Designing a nanobody against a Jeotgalibacillus carrier domain-containing protein

Our target is a carrier domain-containing protein from Jeotgalibacillus, or possibly one domain of it: MKSAKELEQLVVKLIAETFERHQPEEIDVMSHLQDDLDLDSVMMLHLIVEMELATGLEIPDESLSVEKLQTVQSLVQLMEERQREGMK

Our starting binder is this nanobody: EVQLVESGGGLVQAGGSLRLSCAASGFTVSTHLMTWYRQAPGKEREWVAAIIPRGTTFYADSVKGRFTISRDNSKNTVYLQMNSLKPEDTAVYYCNVMIRRRRGGYREYWGQGTQVTVSS

Predicted complex (target, then binder):
Amino acid sequence: MKSAKELEQLVVKLIAETFERHQPEEIDVMSHLQDDLDLDSVMMLHLIVEMELATGLEIPDESLSVEKLQTVQSLVQLMEERQREGMK
Amino acid sequence: EVQLVESGGGLVQAGGSLRLSCAASGFTVSTHLMTWYRQAPGKEREWVAAIIPRGTTFYADSVKGRFTISRDNSKNTVYLQMNSLKPEDTAVYYCNVMIRRRRGGYREYWGQGTQVTVSS
Repeated sequence: MKSAKELEQLVVKLIAETFERHQPEEIDVMSHLQDDLDLDSVMMLHLIVEMELATGLEIPDESLSVEKLQTVQSLVQLMEERQREGMK
Repeated sequence: EVQLVESGGGLVQAGGSLRLSCAASGFTVSTHLMTWYRQAPGKEREWVAAIIPRGTTFYADSVKGRFTISRDNSKNTVYLQMNSLKPEDTAVYYCNVMIRRRRGGYREYWGQGTQVTVSS
């Protein structure tokens, strides 16, 4: 089970590696995925797919909305929630 | 070698239907995010539809309810069924994949595109 900090580091790493637009140190939990990091809808889907592959967790379809996934922190919180539910 | 080959485009009257195909080689479509984009003359390329590995599909608002993305894993092919076509759907349609490089990072692949022309 990954801590919130470990999940944050994973999200930051995946954004930096997948899109090669930002260095990891330019990204923090309050960064807006679209407004600050310039991720369009398809790039956000790529990030979600990479998160699922890296963690083995599945994000429910109803949680895959731009309105619910606005910041790095939003994604970390969602992954934390999925981790707790997968442990049950 | 990764290749994407689109087909199925053509001239169709408004209200008509077309089915586009994207035949993939060099990778497995079922384990990748597969997307369709389109580009009209003089405009930026825009996203149309996506399907993720576990099968969930996503659509741009302009095509919701009219277009359907699907795949046939046995043929390693992705489809775009386009119904109720409008003149504003006229564009070159491309399929796209991003594939993890052996040494890190990703490489983006595009097909050559297939022209769809919708007459009024």

The site is largely helical. The target offers a hydrophobic patch, including Val42, Leu45, Val49 and Leu64, alongside His46 and the acidic Glu20, Glu50, Glu52 and Asp61. The nanobody meets the patch with Leu33 in CDR1, Trp47 in the framework, and Ile52, Pro53 and Phe58 in CDR2. Its Arg54 in CDR2, and Arg100 and Arg101 in CDR3, pair with the acids. Numbering runs sequentially along each chain, without an antibody scheme. Every structure and outcome here is computed by a predictive model, and none is measured.

Trial 1 is Ile52→Phe + Thr56→Ser, and on this prediction the pair would make binding stronger. In CDR2, Ile52 rests only against the target's Val49, whereas phenylalanine also reaches Leu45, Ile48, Glu52 and Leu64. Ser56 keeps threonine's hydrogen bond to target Asp61 but gives up the packing there, while binder Phe58 gains contact with that aspartate. The ring plausibly fills the patch better, though we cannot separate the two mutations. Both are carried forward.

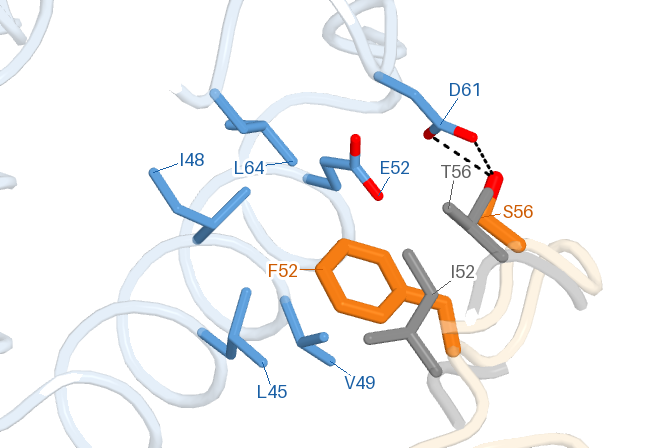
Ile52→Phe + Thr56→Ser, with old side chains in gray, new ones in orange, and target residues including Leu45, Val49 and Asp61 in blue. The close-ups each come from a single predicted structure, whose polar contacts are dashed; the discussion ignores those that don't recur across predictions.

In trial 2, note that Thr31→Arg + Phe52→Ile + Ser56→Thr + Arg103→Ser is expected to weaken the complex. Binder position 52 shrinks back to touching only the target's Val49. In CDR1, Thr31 grazes target Leu53 but arginine finds no lasting partner, and neither residue at 103 has one. Losing the ring is a likely cause, though not an isolated one, and we keep the trial 1 design.

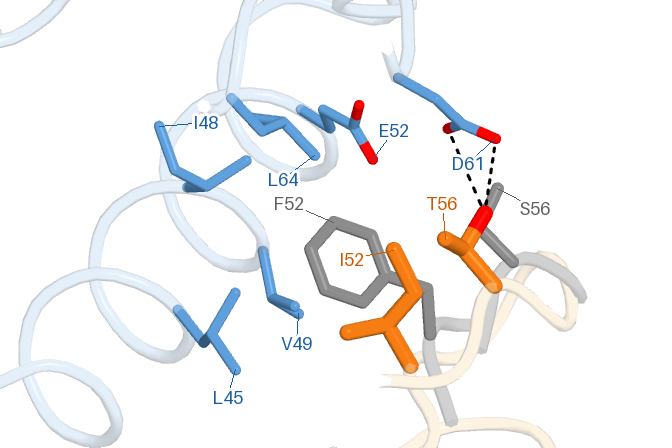
Phe52→Ile + Ser56→Thr beside target Leu45, Val49, Asp61 and Leu64.

So, trial 3, the Arg54→Gln + Tyr106→Trp variant versus the best design so far: it is predicted to bind far more weakly. The model cannot place it reliably, so we have only the old contacts. Arg54 forms salt bridges with target Glu52 and Asp61 and hydrogen-bonds to the backbone of Ile59. Tyr106, in CDR3, lies against target Thr18 and Glu50. Neutral glutamine cannot make salt bridges, and tryptophan may be too bulky. Neither mutation stays.

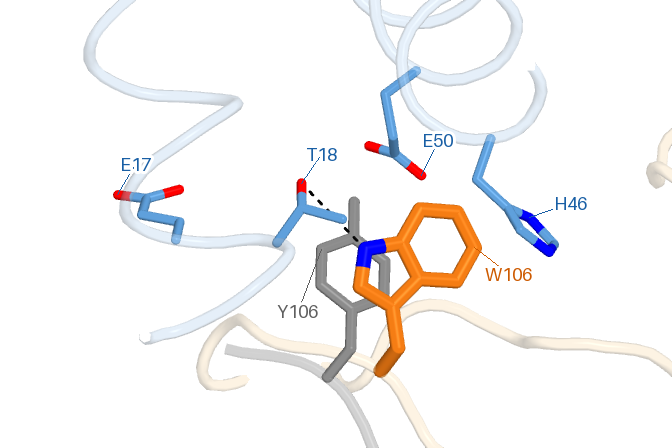
Tyr106→Trp near target Glu17, Thr18, His46 and Glu50.

For the Phe52→Tyr + Met98→Tyr variant of trial 4, the modelled interface binds far worse. Tyr52 keeps most of phenylalanine's contacts but loses target Leu64. Tyr98, in CDR3, touches target His46 just as methionine does, while binder Arg100 loses a salt bridge to target Glu17. A hydroxyl may be unwelcome in the hydrophobic patch, or a ring at 98 may crowd its loop. We drop both.

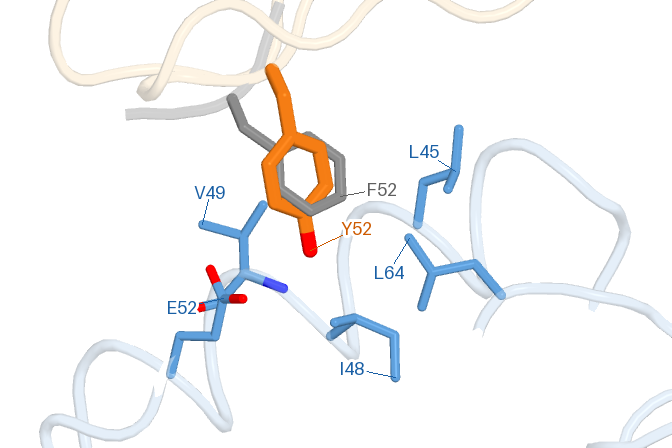
Phe52→Tyr among target Leu45, Ile48, Val49, Glu52 and Leu64.

Trial 5 is Tyr106→Met, which on this prediction would make binding stronger. Methionine preserves the packing against target Thr18 and Glu50 but gives up tyrosine's hydrogen bond to Glu50, so that bond appears dispensable. Elsewhere, binder Trp47 gains contact with target Leu45. Perhaps a slimmer, flexible side chain lets the nanobody settle more comfortably. With Met106, this becomes the best design so far.

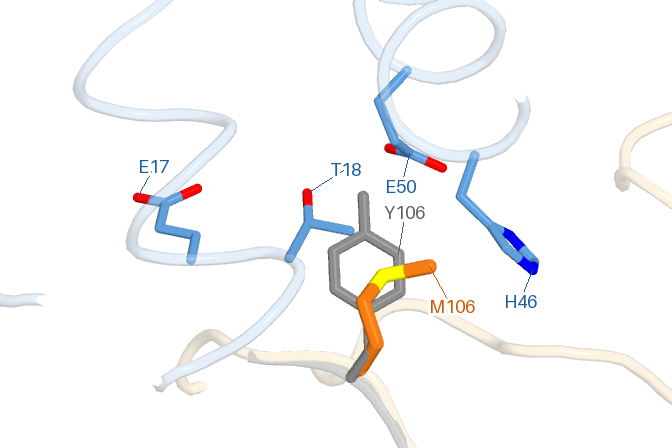
Tyr106→Met near target Glu17, Thr18, His46 and Glu50.

In trial 6, note that Leu33→Met + Phe58→Tyr is expected to leave the complex about as strong as before. Met33 touches the same target residues as leucine: Leu45, His46 and Val49. Tyr58 adds a hydrogen bond to target Asp61, but binder Ser56 loses its own, and Phe52 parts from target Leu64. The gains and losses may simply cancel, and we adopt neither mutation.

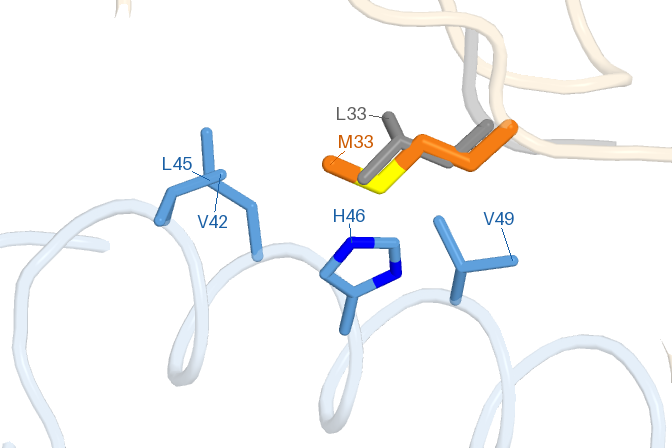
Leu33→Met beside target Val42, Leu45, His46 and Val49.

So, trial 7, Leu33→Phe + Met98→Asp + Arg102→Pro + Gly104→Tyr versus the best design so far: the variant is predicted to bind tighter. Phe33 retains leucine's contacts and extends to target Val42. Asp98 lies against target His46, like methionine before it, and a carboxylate could suit that polar, sometimes positive neighbour. Pro102 and Tyr104 have no persistent contact, although they might reshape CDR3. The gain comes despite binder Phe52 losing target Glu52, and Arg101 its salt bridge to target Glu20. No mutation can claim the credit alone, and all four go forward.

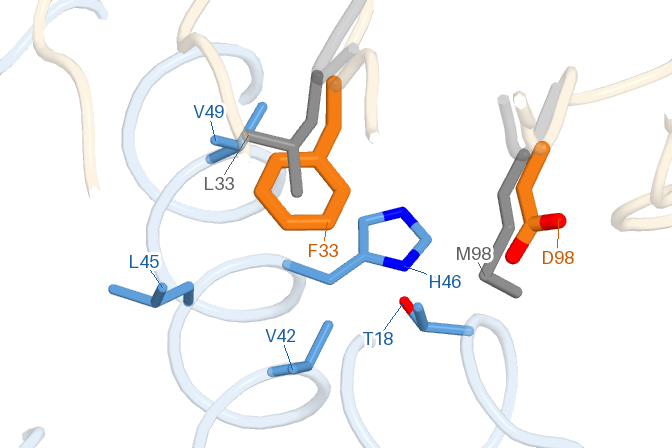
Leu33→Phe + Met98→Asp with target Thr18, Val42, Leu45, His46 and Val49.

For trial 8's Phe33→Leu + Phe52→Tyr + Phe58→Leu + Arg107→Glu variant, the computed interface binds far worse, and no trustworthy arrangement emerges. Beforehand, these phenylalanines together cover the target's patch from Val42 to Leu64, while Arg107 has no regular partner. Removing two rings and making the other more polar probably undermines that hydrophobic cover. We stay with the trial 7 design.

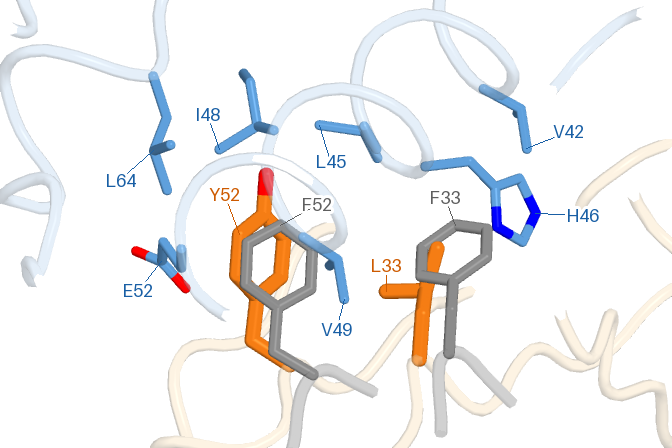
Phe52→Tyr + Phe33→Leu with target Val42, Leu45, Val49 and Leu64.

Trial 9 is Phe33→His + Ser56→Gly, and on this prediction it would make binding far weaker. The new contacts are too uncertain to read. Histidine puts a polar ring where phenylalanine meets target Val42, Leu45, His46 and Val49. Glycine removes the hydroxyl that bonds to target Asp61 and may loosen CDR2. Either could be responsible, and both are discarded.

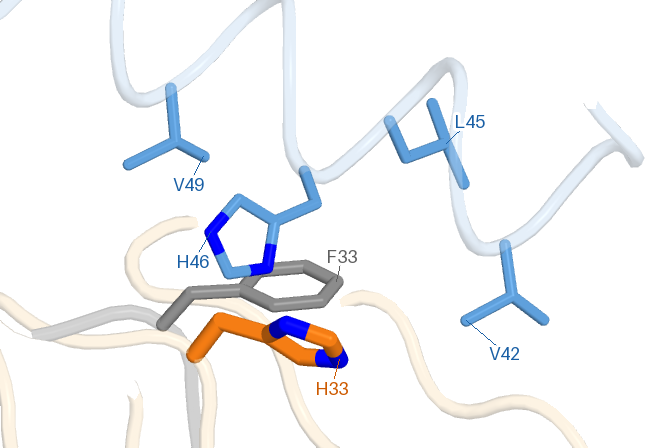
Phe33→His beside target Val42, Leu45, His46 and Val49.

In trial 10, note that Arg103→Ser is expected to leave the strength of the complex essentially unchanged. Neither side chain at this CDR3 position holds on to the target, which suggests that positive charge adds little without an acidic partner. We retain Arg103.

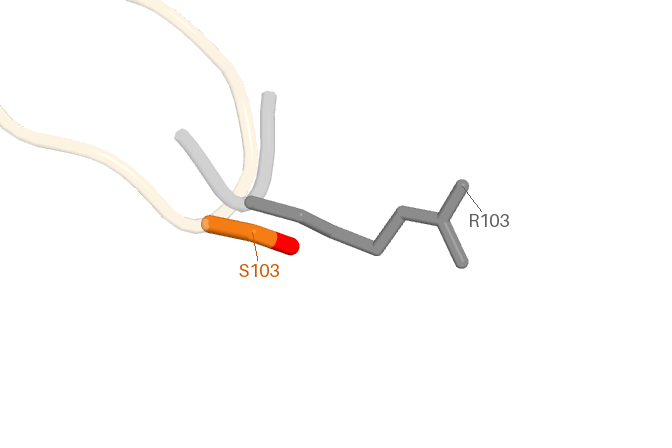
Arg103→Ser, with no target residue close enough to draw.

So, trial 11, Arg54→Gly + Ser56→Ile + Phe58→Leu + Met106→Tyr versus the best design so far: predicted binding is far weaker, with no dependable placement of the nanobody. Arg54, Ser56 and Phe58 all converge on target Asp61, through a salt bridge, a hydrogen bond and packing respectively. The replacements remove the charge, the hydroxyl and the ring, and Tyr106 undoes an earlier favourable mutation beside target Thr18. Several losses may add up, and nothing is kept.

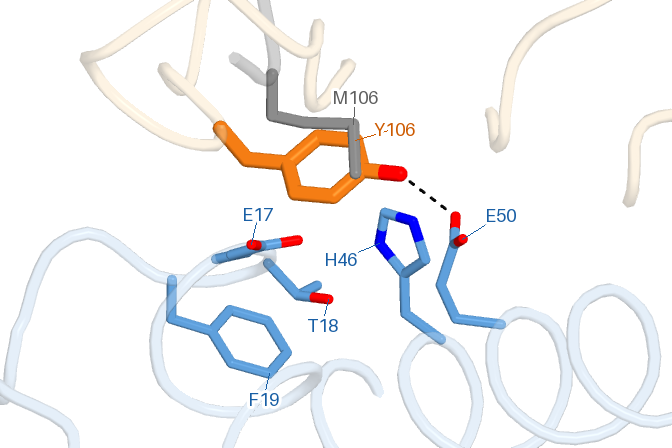
Met106→Tyr near target Glu17, Thr18, Phe19, His46 and Glu50.

For the Arg107→Glu variant of trial 12, the modelled interface binds about the same. Reversing a charge might seem drastic against an acidic site, but neither residue at this CDR3 position makes sustained contact, which probably explains the tolerance. It also points the suspicion in trial 8 toward the phenylalanine mutations. Arg107 stays.

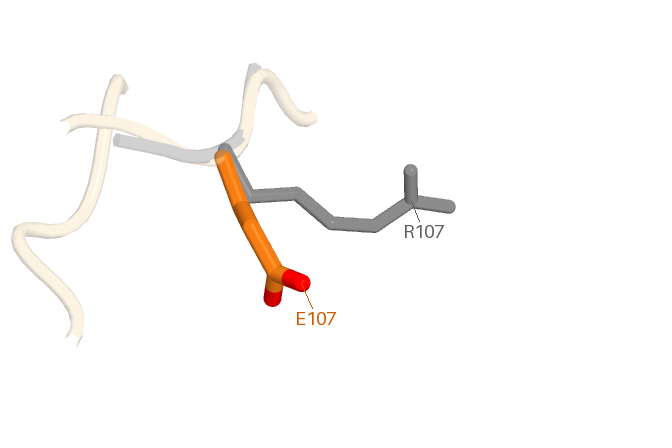
Arg107→Glu, with no target residue near enough to appear.

Trial 13 is Thr31→Met + Phe33→Leu + Arg54→His + Arg100→Met, which on this prediction would make binding far weaker. There is no reliable bound structure to inspect. In the best design so far, Arg54 pairs with target Glu52 and Asp61, and Arg100 with target Glu17 and Glu50. Mostly neutral histidine and uncharged methionine seem poor substitutes. But the ring at 33 goes too, as does Thr31 at the site's edge, so we cannot apportion the damage. We set all four aside.

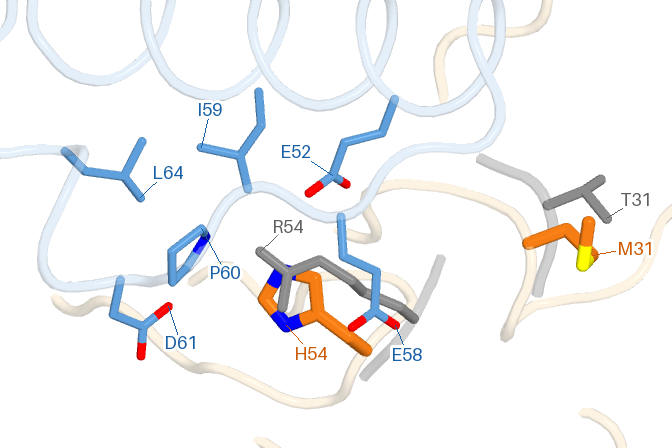
Arg54→His + Thr31→Met with target Glu52, Glu58, Ile59 and Asp61.

In trial 14, note that Thr31→Ser + Arg103→Ser is expected to leave the complex about as stable as it is. Serine at 31 only brushes target Leu53, as threonine does, and position 103 again engages nothing consistently. Both mutations look peripheral, and the best design so far stands.

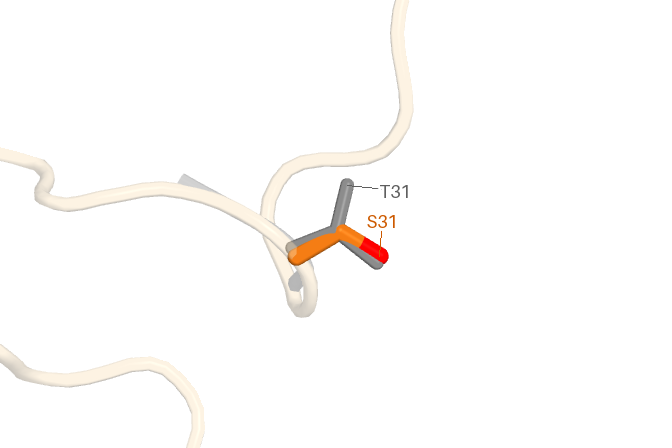
Thr31→Ser, with no target residue close enough to show.

So, trial 15, the Phe52→Met variant versus the best design so far: it is predicted to bind more weakly. Methionine still meets target Leu45, Ile48 and Val49 but misses Leu64, and binder Arg54 loses its packing against target Glu58. Since the Leu64 contact also disappears in trial 6 at no net cost, the ring's breadth and rigidity may matter more than that particular contact. We keep phenylalanine.

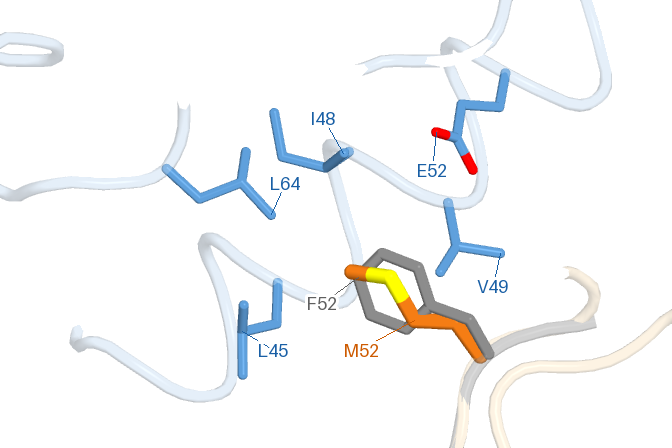
Phe52→Met among target Leu45, Ile48, Val49, Glu52 and Leu64.

For the Phe52→Ile variant of trial 16, the computed interface binds worse. Isoleucine holds target Leu45 and Val49 but loses Ile48 and Leu64, and binder Trp47 slips away from target Leu45. This isolates a mutation that trial 2 mixes with others, and suggests that a short, branched side chain covers too little of the patch. Phe52 remains.

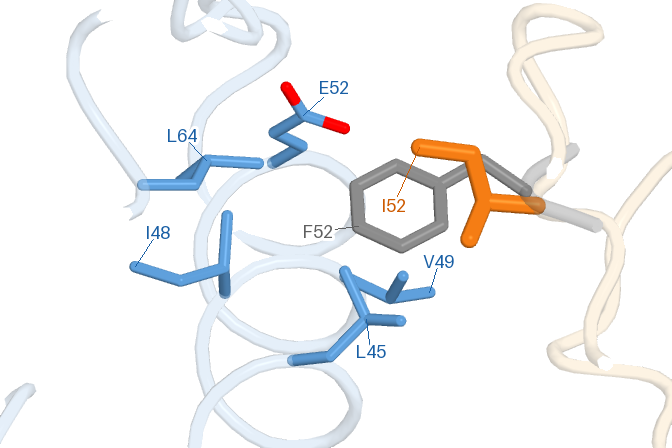
Phe52→Ile among target Leu45, Ile48, Val49, Glu52 and Leu64.

Trial 17 is Phe58→Tyr + Asp98→Leu, and on this prediction it would make binding far weaker. As in trial 6, Tyr58 gains a hydrogen bond to target Asp61, Ser56 loses its own, and Phe52 leaves target Leu64. Leu98 still touches target His46, so the contacts do not explain the size of the drop. Tyr58's earlier tolerance casts suspicion on losing the aspartate, although the surrounding sequence differs. Neither mutation is adopted.

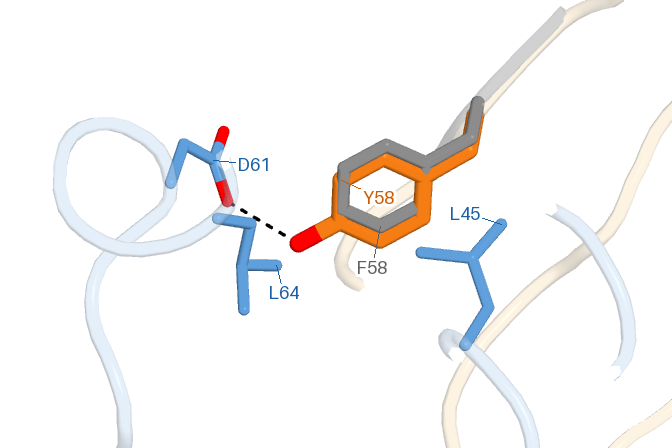
Phe58→Tyr beside target Leu45, Asp61 and Leu64.

The best design overall is the one from trial 7, carrying Leu33→Phe + Ile52→Phe + Thr56→Ser + Met98→Asp + Arg102→Pro + Gly104→Tyr + Tyr106→Met. It is predicted to bind far better than the starting nanobody, and its interface is modelled with confidence.

Here is its sequence: EVQLVESGGGLVQAGGSLRLSCAASGFTVSTHFMTWYRQAPGKEREWVAAIFPRGSTFYADSVKGRFTISRDNSKNTVYLQMNSLKPEDTAVYYCNVDIRRPRYGMREYWGQGTQVTVSS

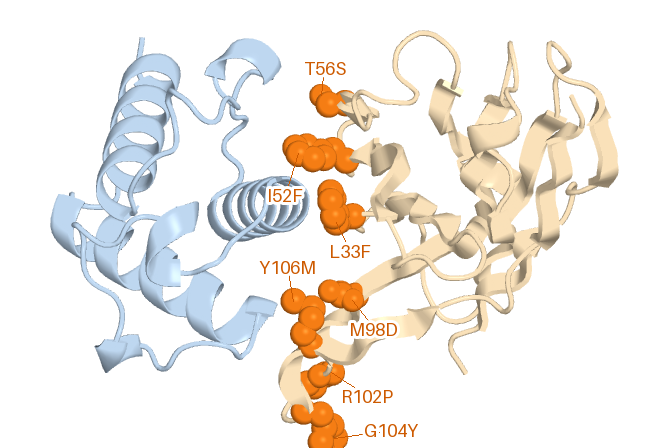
The whole final complex, with the target pale blue, the binder pale orange, and side chains that differ from the start as orange spheres.

What, then, does this target want? The predictions favor broad hydrophobic cover for its Val42, Leu45, Ile48, Val49 and Leu64, supplied by binder phenylalanines at 33, 52 and 58, with Trp47 and Pro53 alongside. The evidence is cleanest at 52, where phenylalanine beats both methionine and isoleucine, and at 106, where methionine beats tyrosine beside target Thr18.

Around that patch, the predictions favor well-placed polar partners: Arg54 for target Glu52 and Asp61, Arg100 for target Glu17 and Glu50, a small hydroxyl-bearing side chain at 56 for target Asp61, and probably aspartate at 98 beside target His46. These preferences are less certain because they come from combined mutations. Binder positions 31, 103 and 107 look more forgiving. The changes to avoid, on these predictions, are shrinking the central rings, making those at 33 and 52 more polar, putting leucine or tyrosine at 98, and removing the charge at 54 or 100.